Q: How can a small protein grip a patch of an acyltransferase where oily leucines and phenylalanines lie beside arginines and other polar groups?

A: It has to cover the oily side chains without stripping water from polar groups that it cannot then pair. Every structure and binding effect here is computed, and none is measured.

Q: The target sequence is: MRRYQAFPVPPGKNSLHYWPRAVSPLRVIFNFLVIQLCRYLPSFPLKNFLYRNFLGMKVGRDAAVGLMVMIDIFFPQEISIGENTIIGYNCTLLGHEFLQREWRRGPVQIGRDVMIGANTTVLPGVTIGDGAVVSACSLVNKDVPPGAVVGGVPIRILKN

The starting design, a 64-residue minibinder, is: SLERELERMIAGSQASIRDEEAELRRMLESGEYSEAEIAQKRMEIMIMKELLAEPQEALAEVRQ

The two are predicted to dock like this:
């Protein structure tokens, strides 16, 4: 199961209306601007420098985050990317969810030597084990064992 | 506090820059890299140092 903390909100409005309770507006604006810069920055060393030092992410040596990758703007520090991992074009890595009656915060832990195919969404609270392969256009809604090949919406194991 | 966050950002950035400078030295010593590749790494390090100036200036402001 996905690991997350849940935070209820007052009745009457969906939880997104209360987002300033989760993170200060100045912090979210700052995170957003840095993440938007990184989405268009082709240099992996510069991108990783910004992720590590301006967003507080754990990013391993030689991680290669593709263009247009959307990192969670609320809690980028919940996202960790291991050494030598490839994150394909236009992936979305989420450390939060805003629901009708609550919002959630959870880690995304991506191991070393992982390959994540383009246009994949990773939900909060999952671990993707070392050496795993996630095919393009997938929804990662649960943990992926080390070395497994998975894919689909939601993911299933394709190869062991 | 803001001061503490800026201090951590600066220290982390300085460590990252040191690691990149070590990588540049390894690239030069190896002889495996073109002049263009070396120039790109030097430019990346320069940009990192320019980016570091922003939190350093902010920290000076907070400490006034």
């Amino acid at each position: 199961m996905r690991r997350y903390q849940a935070f209820p909100v007052p009745p009457g409005k969906n939880s997104l209306h209360y987002w300033p309770r989760a993170v200060s507006p100045l912090r979210v604006i700052f995170n957003f601007l840095v993440i938007q810069l990184c989405r268009y920055l082709p240099s992996f060393p510069l991108k990783n420098f910004l992720y590590r030092n301006f967003l507080g992410m754990k990013v391993g040596r030689d991680a290669a985050v593709g263009l247009m990758v959307m990192i969670d703007i609320f809690f980028p520090q919940e996202i960790s990317i291991g050494e030598n991992t490839i994150i394909g074009y236009n992936c979305t890595l989420l450390g939060h969810e805003f629901l009708q009656r609550e919002w959630r915060r959870g880690p995304v832990q991506i191991g070393r030597d992982v390959m994540i195919g383009a246009n994949t969404t990773v939900l909060p609270g999952v671990t993707i084990g070392d050496g795993a392969v996630v095919s393009a256009c997938s929804l990662v809604n649960k943990d992926v064992p080390p070395g497994a090949v998975v894919g689909g919406v939601p993911i299933r194991i394709l190869k062991n | 506090s803001l001061e503490r966050e800026l201090e951590r950002m600066i220290a982390g950035s300085q460590a990252s820059i040191r690691d990149e400078e070590a990588e540049l030295r390894r690239m030069l010593e190896s002889g495996e890299y073109s002049e263009a590749e070396i120039a790109q790494k030097r430019m990346e390090i320069m940009i990192m140092k320019e980016l570091l100036a922003e939190p350093q200036e902010a920290l000076a402001e907070v400490r006034q």

How do they meet?

A: On the binder's first helix, Glu5 forms a salt bridge with target Arg27, Met9 touches target Phe54, and Ser13, Ser16 and Ile17 gather around target Phe49, with both serines hydrogen-bonding to target Asn53. On the second, Glu44 hydrogen-bonds to target Ser43, while Ile47, Met48, Leu51 and Pro55 cover the target's Pro45, Leu46, Phe49, Leu50 and Phe54. Each round makes replacements in the parent sequence, the best binder so far, and is compared with it.

Q: Does E44R/M48F/P55A make this binder a better binder?

A: No, it is predicted to be far worse, with no reliable placement on the target. The round alters Glu44's link to target Ser43, Met48's fit against target Pro45, Leu46 and Phe49, and Pro55's contact with target Phe54. Any of these could be responsible.

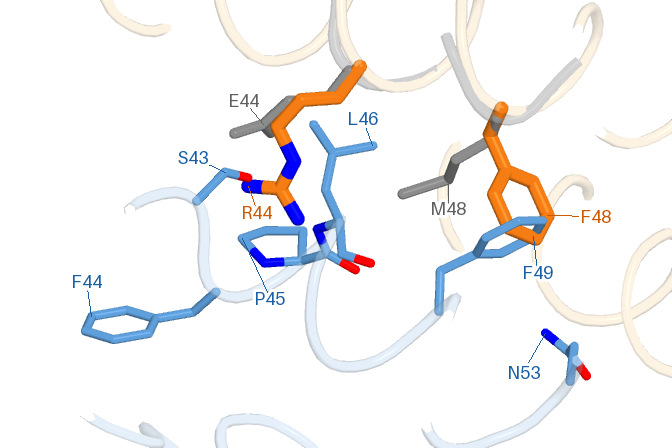
E44R and M48F overlaid on the parent's pose near target Ser43, Pro45 and Leu46, with old side chains gray, new ones orange and target residues blue. In every panel, a dashed line is a polar contact in that particular model; a bond that most other predictions lack is treated as absent in the text.

Q: Is E20R/K41R/M48F an upgrade?

A: No, a steep predicted downgrade, again without a dependable pose. Binder Glu20 and Lys41 only graze target Pro45. Both rounds so far include M48F, so a rigid ring may fit poorly where flexible methionine sits, though that replacement is not isolated.

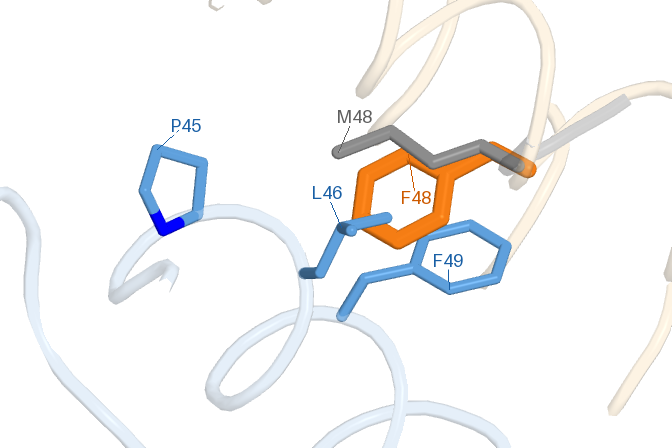
M48F overlaid on the parent's pose beside target Pro45, Leu46 and Phe49.

Q: Would you keep the S13A/R18E variant or drop it?

A: Drop it; predicted binding suffers. Binder Ala13 retains the serine's contacts with target Phe49 and Asn53, including the backbone hydrogen bond, and position 18 has no lasting target contact either way. The contacts don't explain the loss.

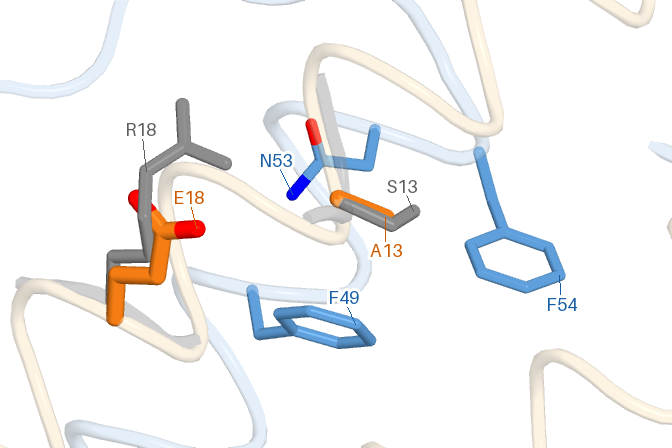
S13A and R18E, with target Phe49, Asn53 and Phe54.

Q: Does G12Q/S16F improve the binder?

A: No, the prediction is far worse. Binder Gln12 merely brushes target Arg52 and Asn53. Phe16 lies against target Asn48, Phe49 and Arg52 but cannot make the serine's hydrogen bond to Asn53. The Glu5 salt bridge, Met9's contact and Ser13's backbone bond also disappear, suggesting that the added bulk displaces the first helix.

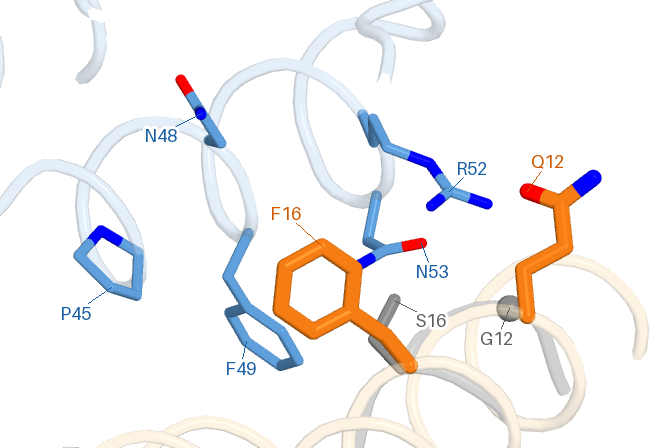
S16F and G12Q near target Asn48, Phe49, Arg52 and Asn53.

Q: Is I10V/L51F/P55V an upgrade?

A: Yes, a predicted upgrade, and it becomes the parent sequence. Binder Phe51 keeps the leucine's contacts with target Phe49 and Leu50 and also reaches Phe54. Val55 touches that same ring and should suit a helix better than proline, while position 10 stays off the target. The gain comes despite Ser13 losing target Asn53 and Glu44 losing target Leu46, and no single replacement can claim it.

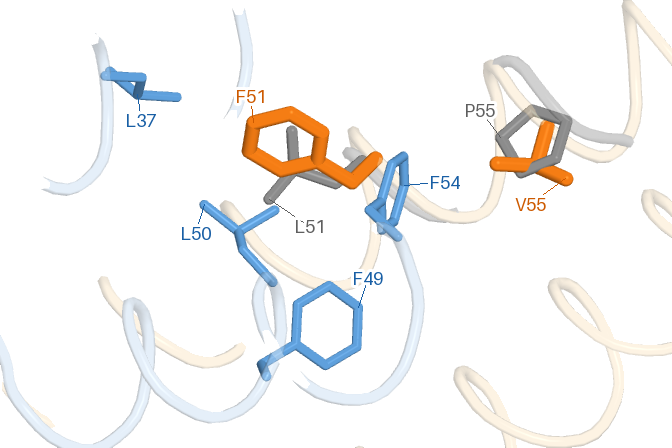
L51F and P55V beside target Phe49, Leu50 and Phe54.

Q: Would you keep or drop S13V/S16F/M48I?

A: Drop it; predicted binding falls sharply, and no trustworthy pose emerges. All three binder positions border target Phe49, where branched or bulky side chains may crowd the fit. Phe16 also lacks the hydroxyl that bonds to target Asn53.

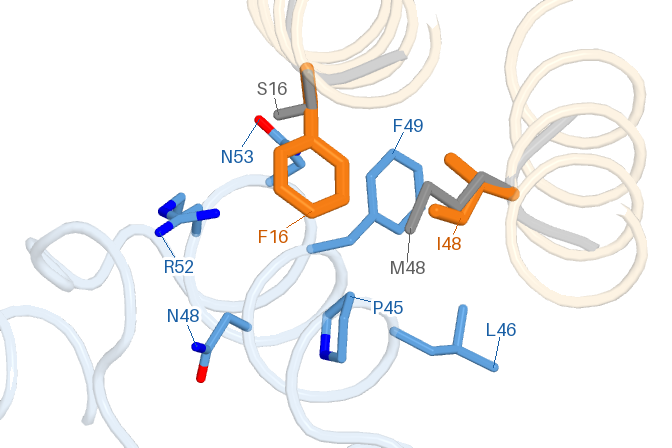
S16F and M48I overlaid on the parent's pose around target Leu46, Phe49 and Asn53.

Q: Does E5R/K41E make a better binder?

A: No, a much worse one in the prediction. Binder Arg5 touches target Arg27 and Phe30, but puts a positive charge beside Arg27 where there was a salt bridge. Position 41 still only skims target Pro45, so repulsion at position 5 is the likelier cause.

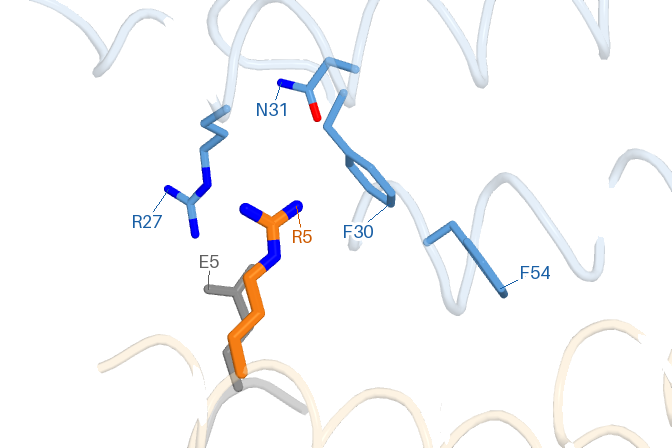
E5R beside target Arg27 and Phe30.

Q: Is E5D/F51M an upgrade?

A: No, more of a predicted sidegrade, so the parent stays. Binder Asp5 preserves the salt bridge to target Arg27. Met51 covers target Phe49 and Leu50 but misses Phe54, while Glu44 regains target Leu46. Both positions appear to tolerate chemically similar side chains.

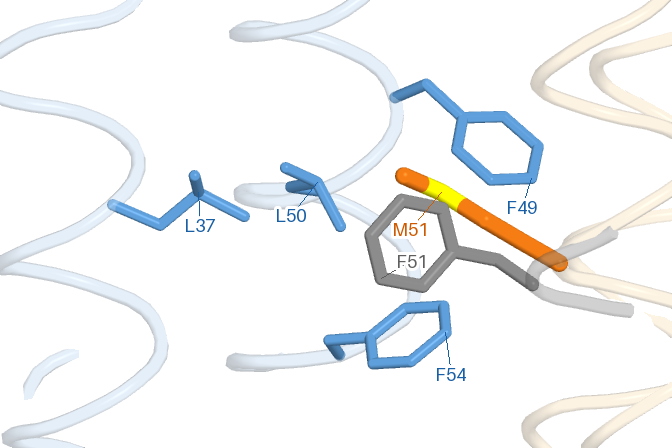
F51M with target Phe49, Leu50 and Phe54.

Q: Keep or drop M9K/E20D/M48Q?

A: Drop it; modelled binding suffers badly, and the binder's position becomes uncertain. Its Met9 covers target Phe54, and Met48 covers target Pro45, Leu46 and Phe49. Charged or polar groups probably suit these oily surfaces poorly, though shortening Glu20 near Pro45 may contribute.

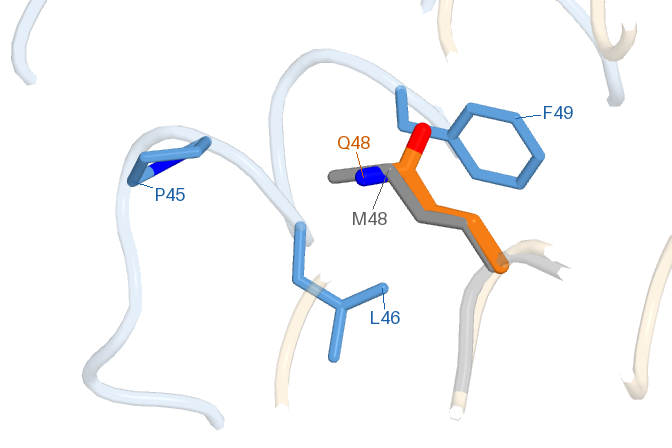
M48Q overlaid on the parent's pose by target Pro45, Leu46 and Phe49.

Q: Does S13E/I47V give a better binder?

A: No, a far worse one is predicted, with no settled pose. Binder Glu13 would bring a larger, charged group against target Phe49, and Val47 would have less reach toward target Leu46 than isoleucine. Either could hurt.

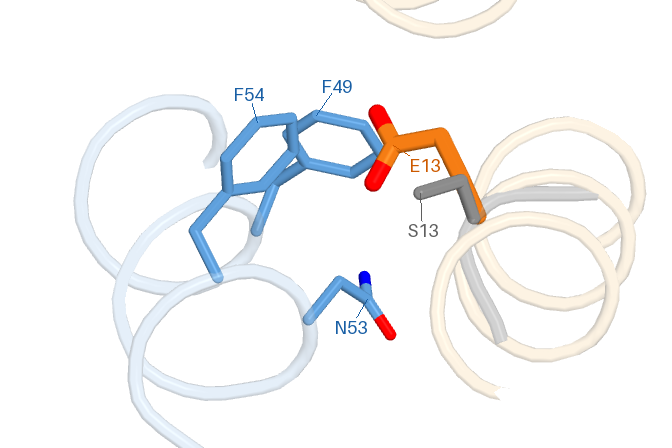
S13E overlaid on the parent's pose near target Phe49, Asn53 and Phe54.

Q: Is E20L/E44D an upgrade?

A: No, a large computed downgrade, without a reliable complex. Binder Glu44 hydrogen-bonds to target Ser43 and rests against Pro45, and aspartate has less reach. Leu20 removes a charge at the interface's edge, although Glu20's faint contact with Pro45 does little to explain the outcome.

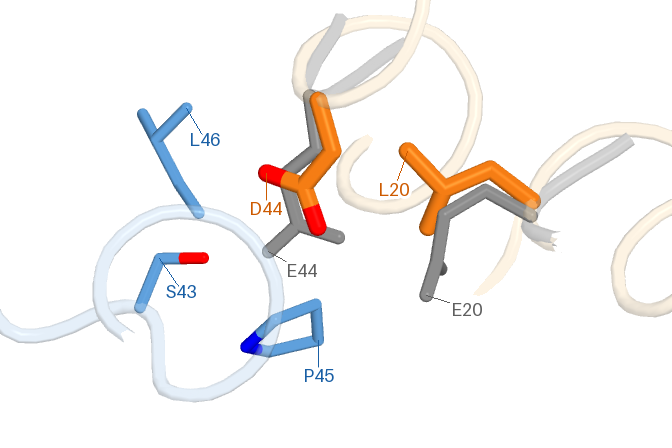
E44D and E20L overlaid on the parent's pose near target Ser43, Pro45 and Leu46.

Q: Would you keep S13K/M48R/F51Y or drop it?

A: Drop it; predicted binding deteriorates greatly, and no convincing arrangement remains. All three binder positions touch target Phe49. Burying positive charges and a hydroxyl around that ring is probably costly.

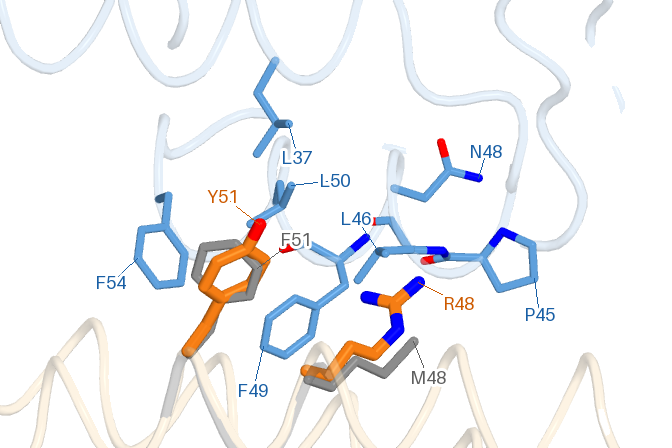
F51Y and M48R overlaid on the parent's pose among target Leu46, Phe49, Leu50 and Phe54.

Q: Does E5Q/F51L make this a better binder?

A: No, it is predicted to be about the same, and the parent stays. Binder Gln5 trades the salt bridge for a hydrogen bond to target Arg27. Leu51 touches target Phe49 and Phe54 but not Leu50, while Ser13 recovers its backbone bond to target Asn53 and Glu44 its contact with target Leu46. Since leucine returns with no clear cost, the earlier gain may owe more to Val55 or Val10 than to Phe51.

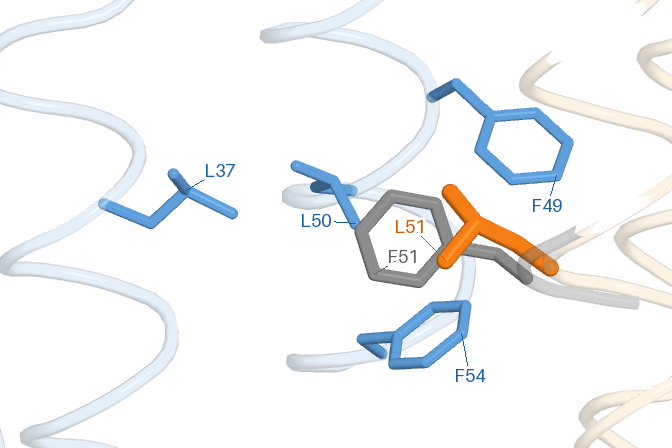
F51L beside target Phe49, Leu50 and Phe54.

Q: Is S16D/E54M an upgrade?

A: Yes, an upgrade in the prediction, and the new parent sequence. Binder Asp16 keeps the serine's contact with target Phe49 and hydrogen bond to Asn53, and adds a salt bridge to target Arg52. Ser13's backbone bond to Asn53 also returns. Binder position 54 makes no persistent target contact before or after, so the new charge pair is the likelier explanation, though Met54 could help indirectly.

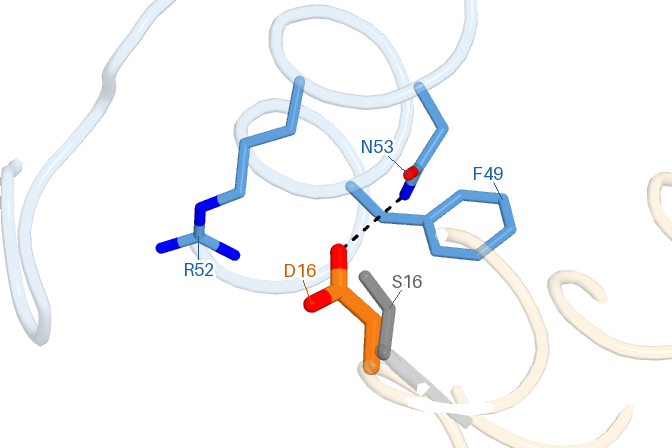
S16D with target Phe49, Arg52 and Asn53.

Q: Would you keep or drop S13Y/E20F?

A: Drop it; expected binding is far poorer, with no dependable pose. Binder Ser13 sits close to target Phe49 and Asn53, probably leaving little room for tyrosine. Phe20 also puts a ring in place of a charge near target Pro45, so the cause stays open.

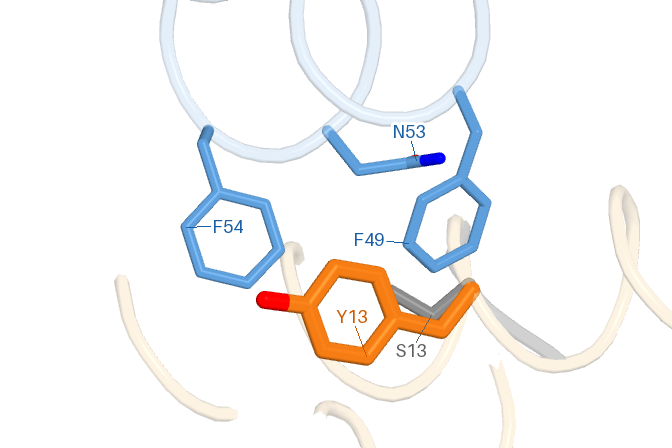
S13Y overlaid on the parent's pose by target Phe49, Asn53 and Phe54.

Q: Does E20D/M48F/V55K improve the binder?

A: No, it is predicted to be much worse, and its placement is unresolved. Binder Met48's fit against target Pro45, Leu46 and Phe49 again gives way to a stiff ring, Lys55 brings charge toward target Phe54, and peripheral Glu20 is shortened. Their effects cannot be separated.

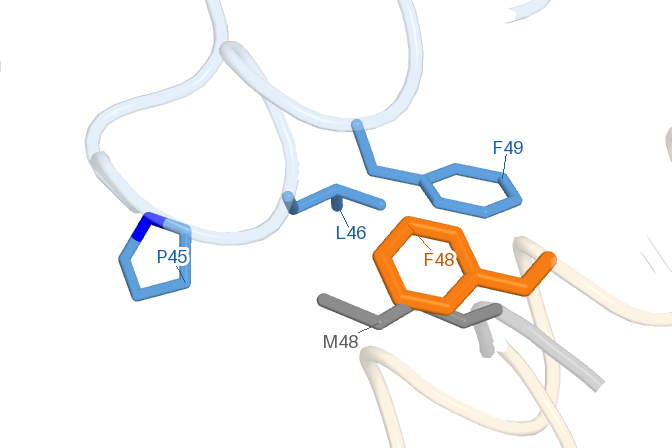
M48F with target Pro45, Leu46 and Phe49.

Q: Is E5Y/S13A/D16E an upgrade?

A: No, a large predicted downgrade. Binder Tyr5 gives up the salt bridge, instead leaning on target Arg27 and hydrogen-bonding to the backbone of target Phe54. Ala13 and Glu16 keep their predecessors' contacts, while Phe51 shifts from target Phe49 to Leu37. Glutamine is tolerated at position 5, so lost charge alone seems insufficient. Altered packing may matter, but the contacts give no firm explanation.

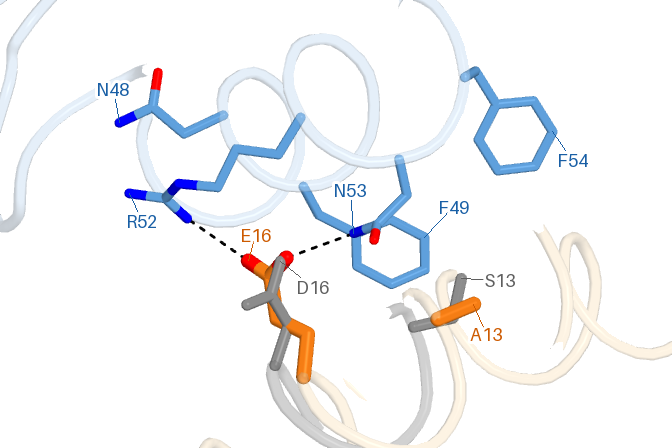
D16E and S13A near target Phe49, Arg52 and Asn53.

Q: Keep or drop K41R/E44D/F51I?

A: Either way; predicted binding hardly shifts, so the parent stays. Binder Asp44 still hydrogen-bonds to target Ser43 but loses Pro45, which Arg41 now covers. Ile51 retains target Phe49 and Phe54 but not Leu50. Aspartate's acceptability here casts suspicion on Leu20 in the E20L/E44D round, although Arg41 may be compensating and the parent differs.

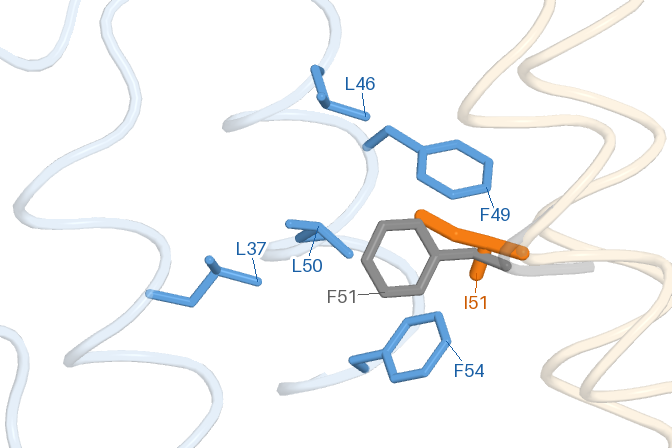
F51I beside target Phe49, Leu50 and Phe54.

Q: Which design is best overall?

A: The one carrying I10V/S16D/L51F/E54M/P55V. It is predicted to bind far better than the start, with a confidently modelled interface, although binder Arg26 sits near the like-charged target Arg61.

Its sequence is: SLERELERMVAGSQADIRDEEAELRRMLESGEYSEAEIAQKRMEIMIMKEFLAMVQEALAEVRQ

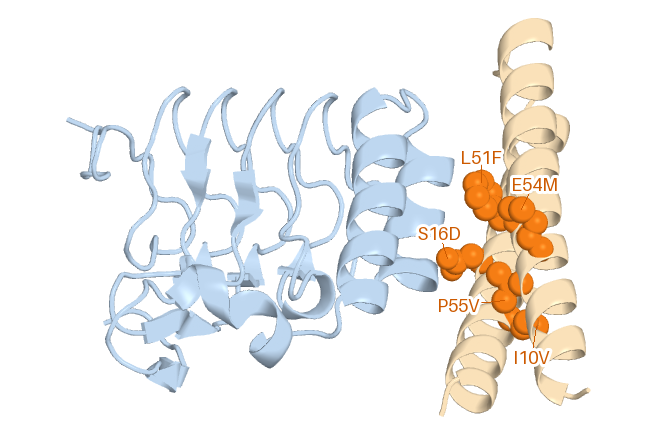
The final complex, with the target pale blue, the binder pale orange and side chains that differ from the start as orange spheres.

Q: What does this target want from a binder?

A: The predictions favor nonpolar cover for the target's Pro45, Leu46, Phe49, Leu50 and Phe54, supplied by binder Met9, Ile17, Ile47, Met48, Val55 and position 51, which accepts phenylalanine, leucine, methionine or isoleucine. Around that core, they favor a small serine at 13, aspartate at 16 to pair with target Arg52 and Asn53, an acid or glutamine at 5 for target Arg27, and an acid at 44 for target Ser43.

They disfavor positive charge facing Arg27, bulky rings at binder positions 13 and 16, and charged groups against the oily patch. Every variant that replaces binder Ser13, Glu20 or Met48 fares worse, so these are best left alone, with the caution that each such replacement comes with others.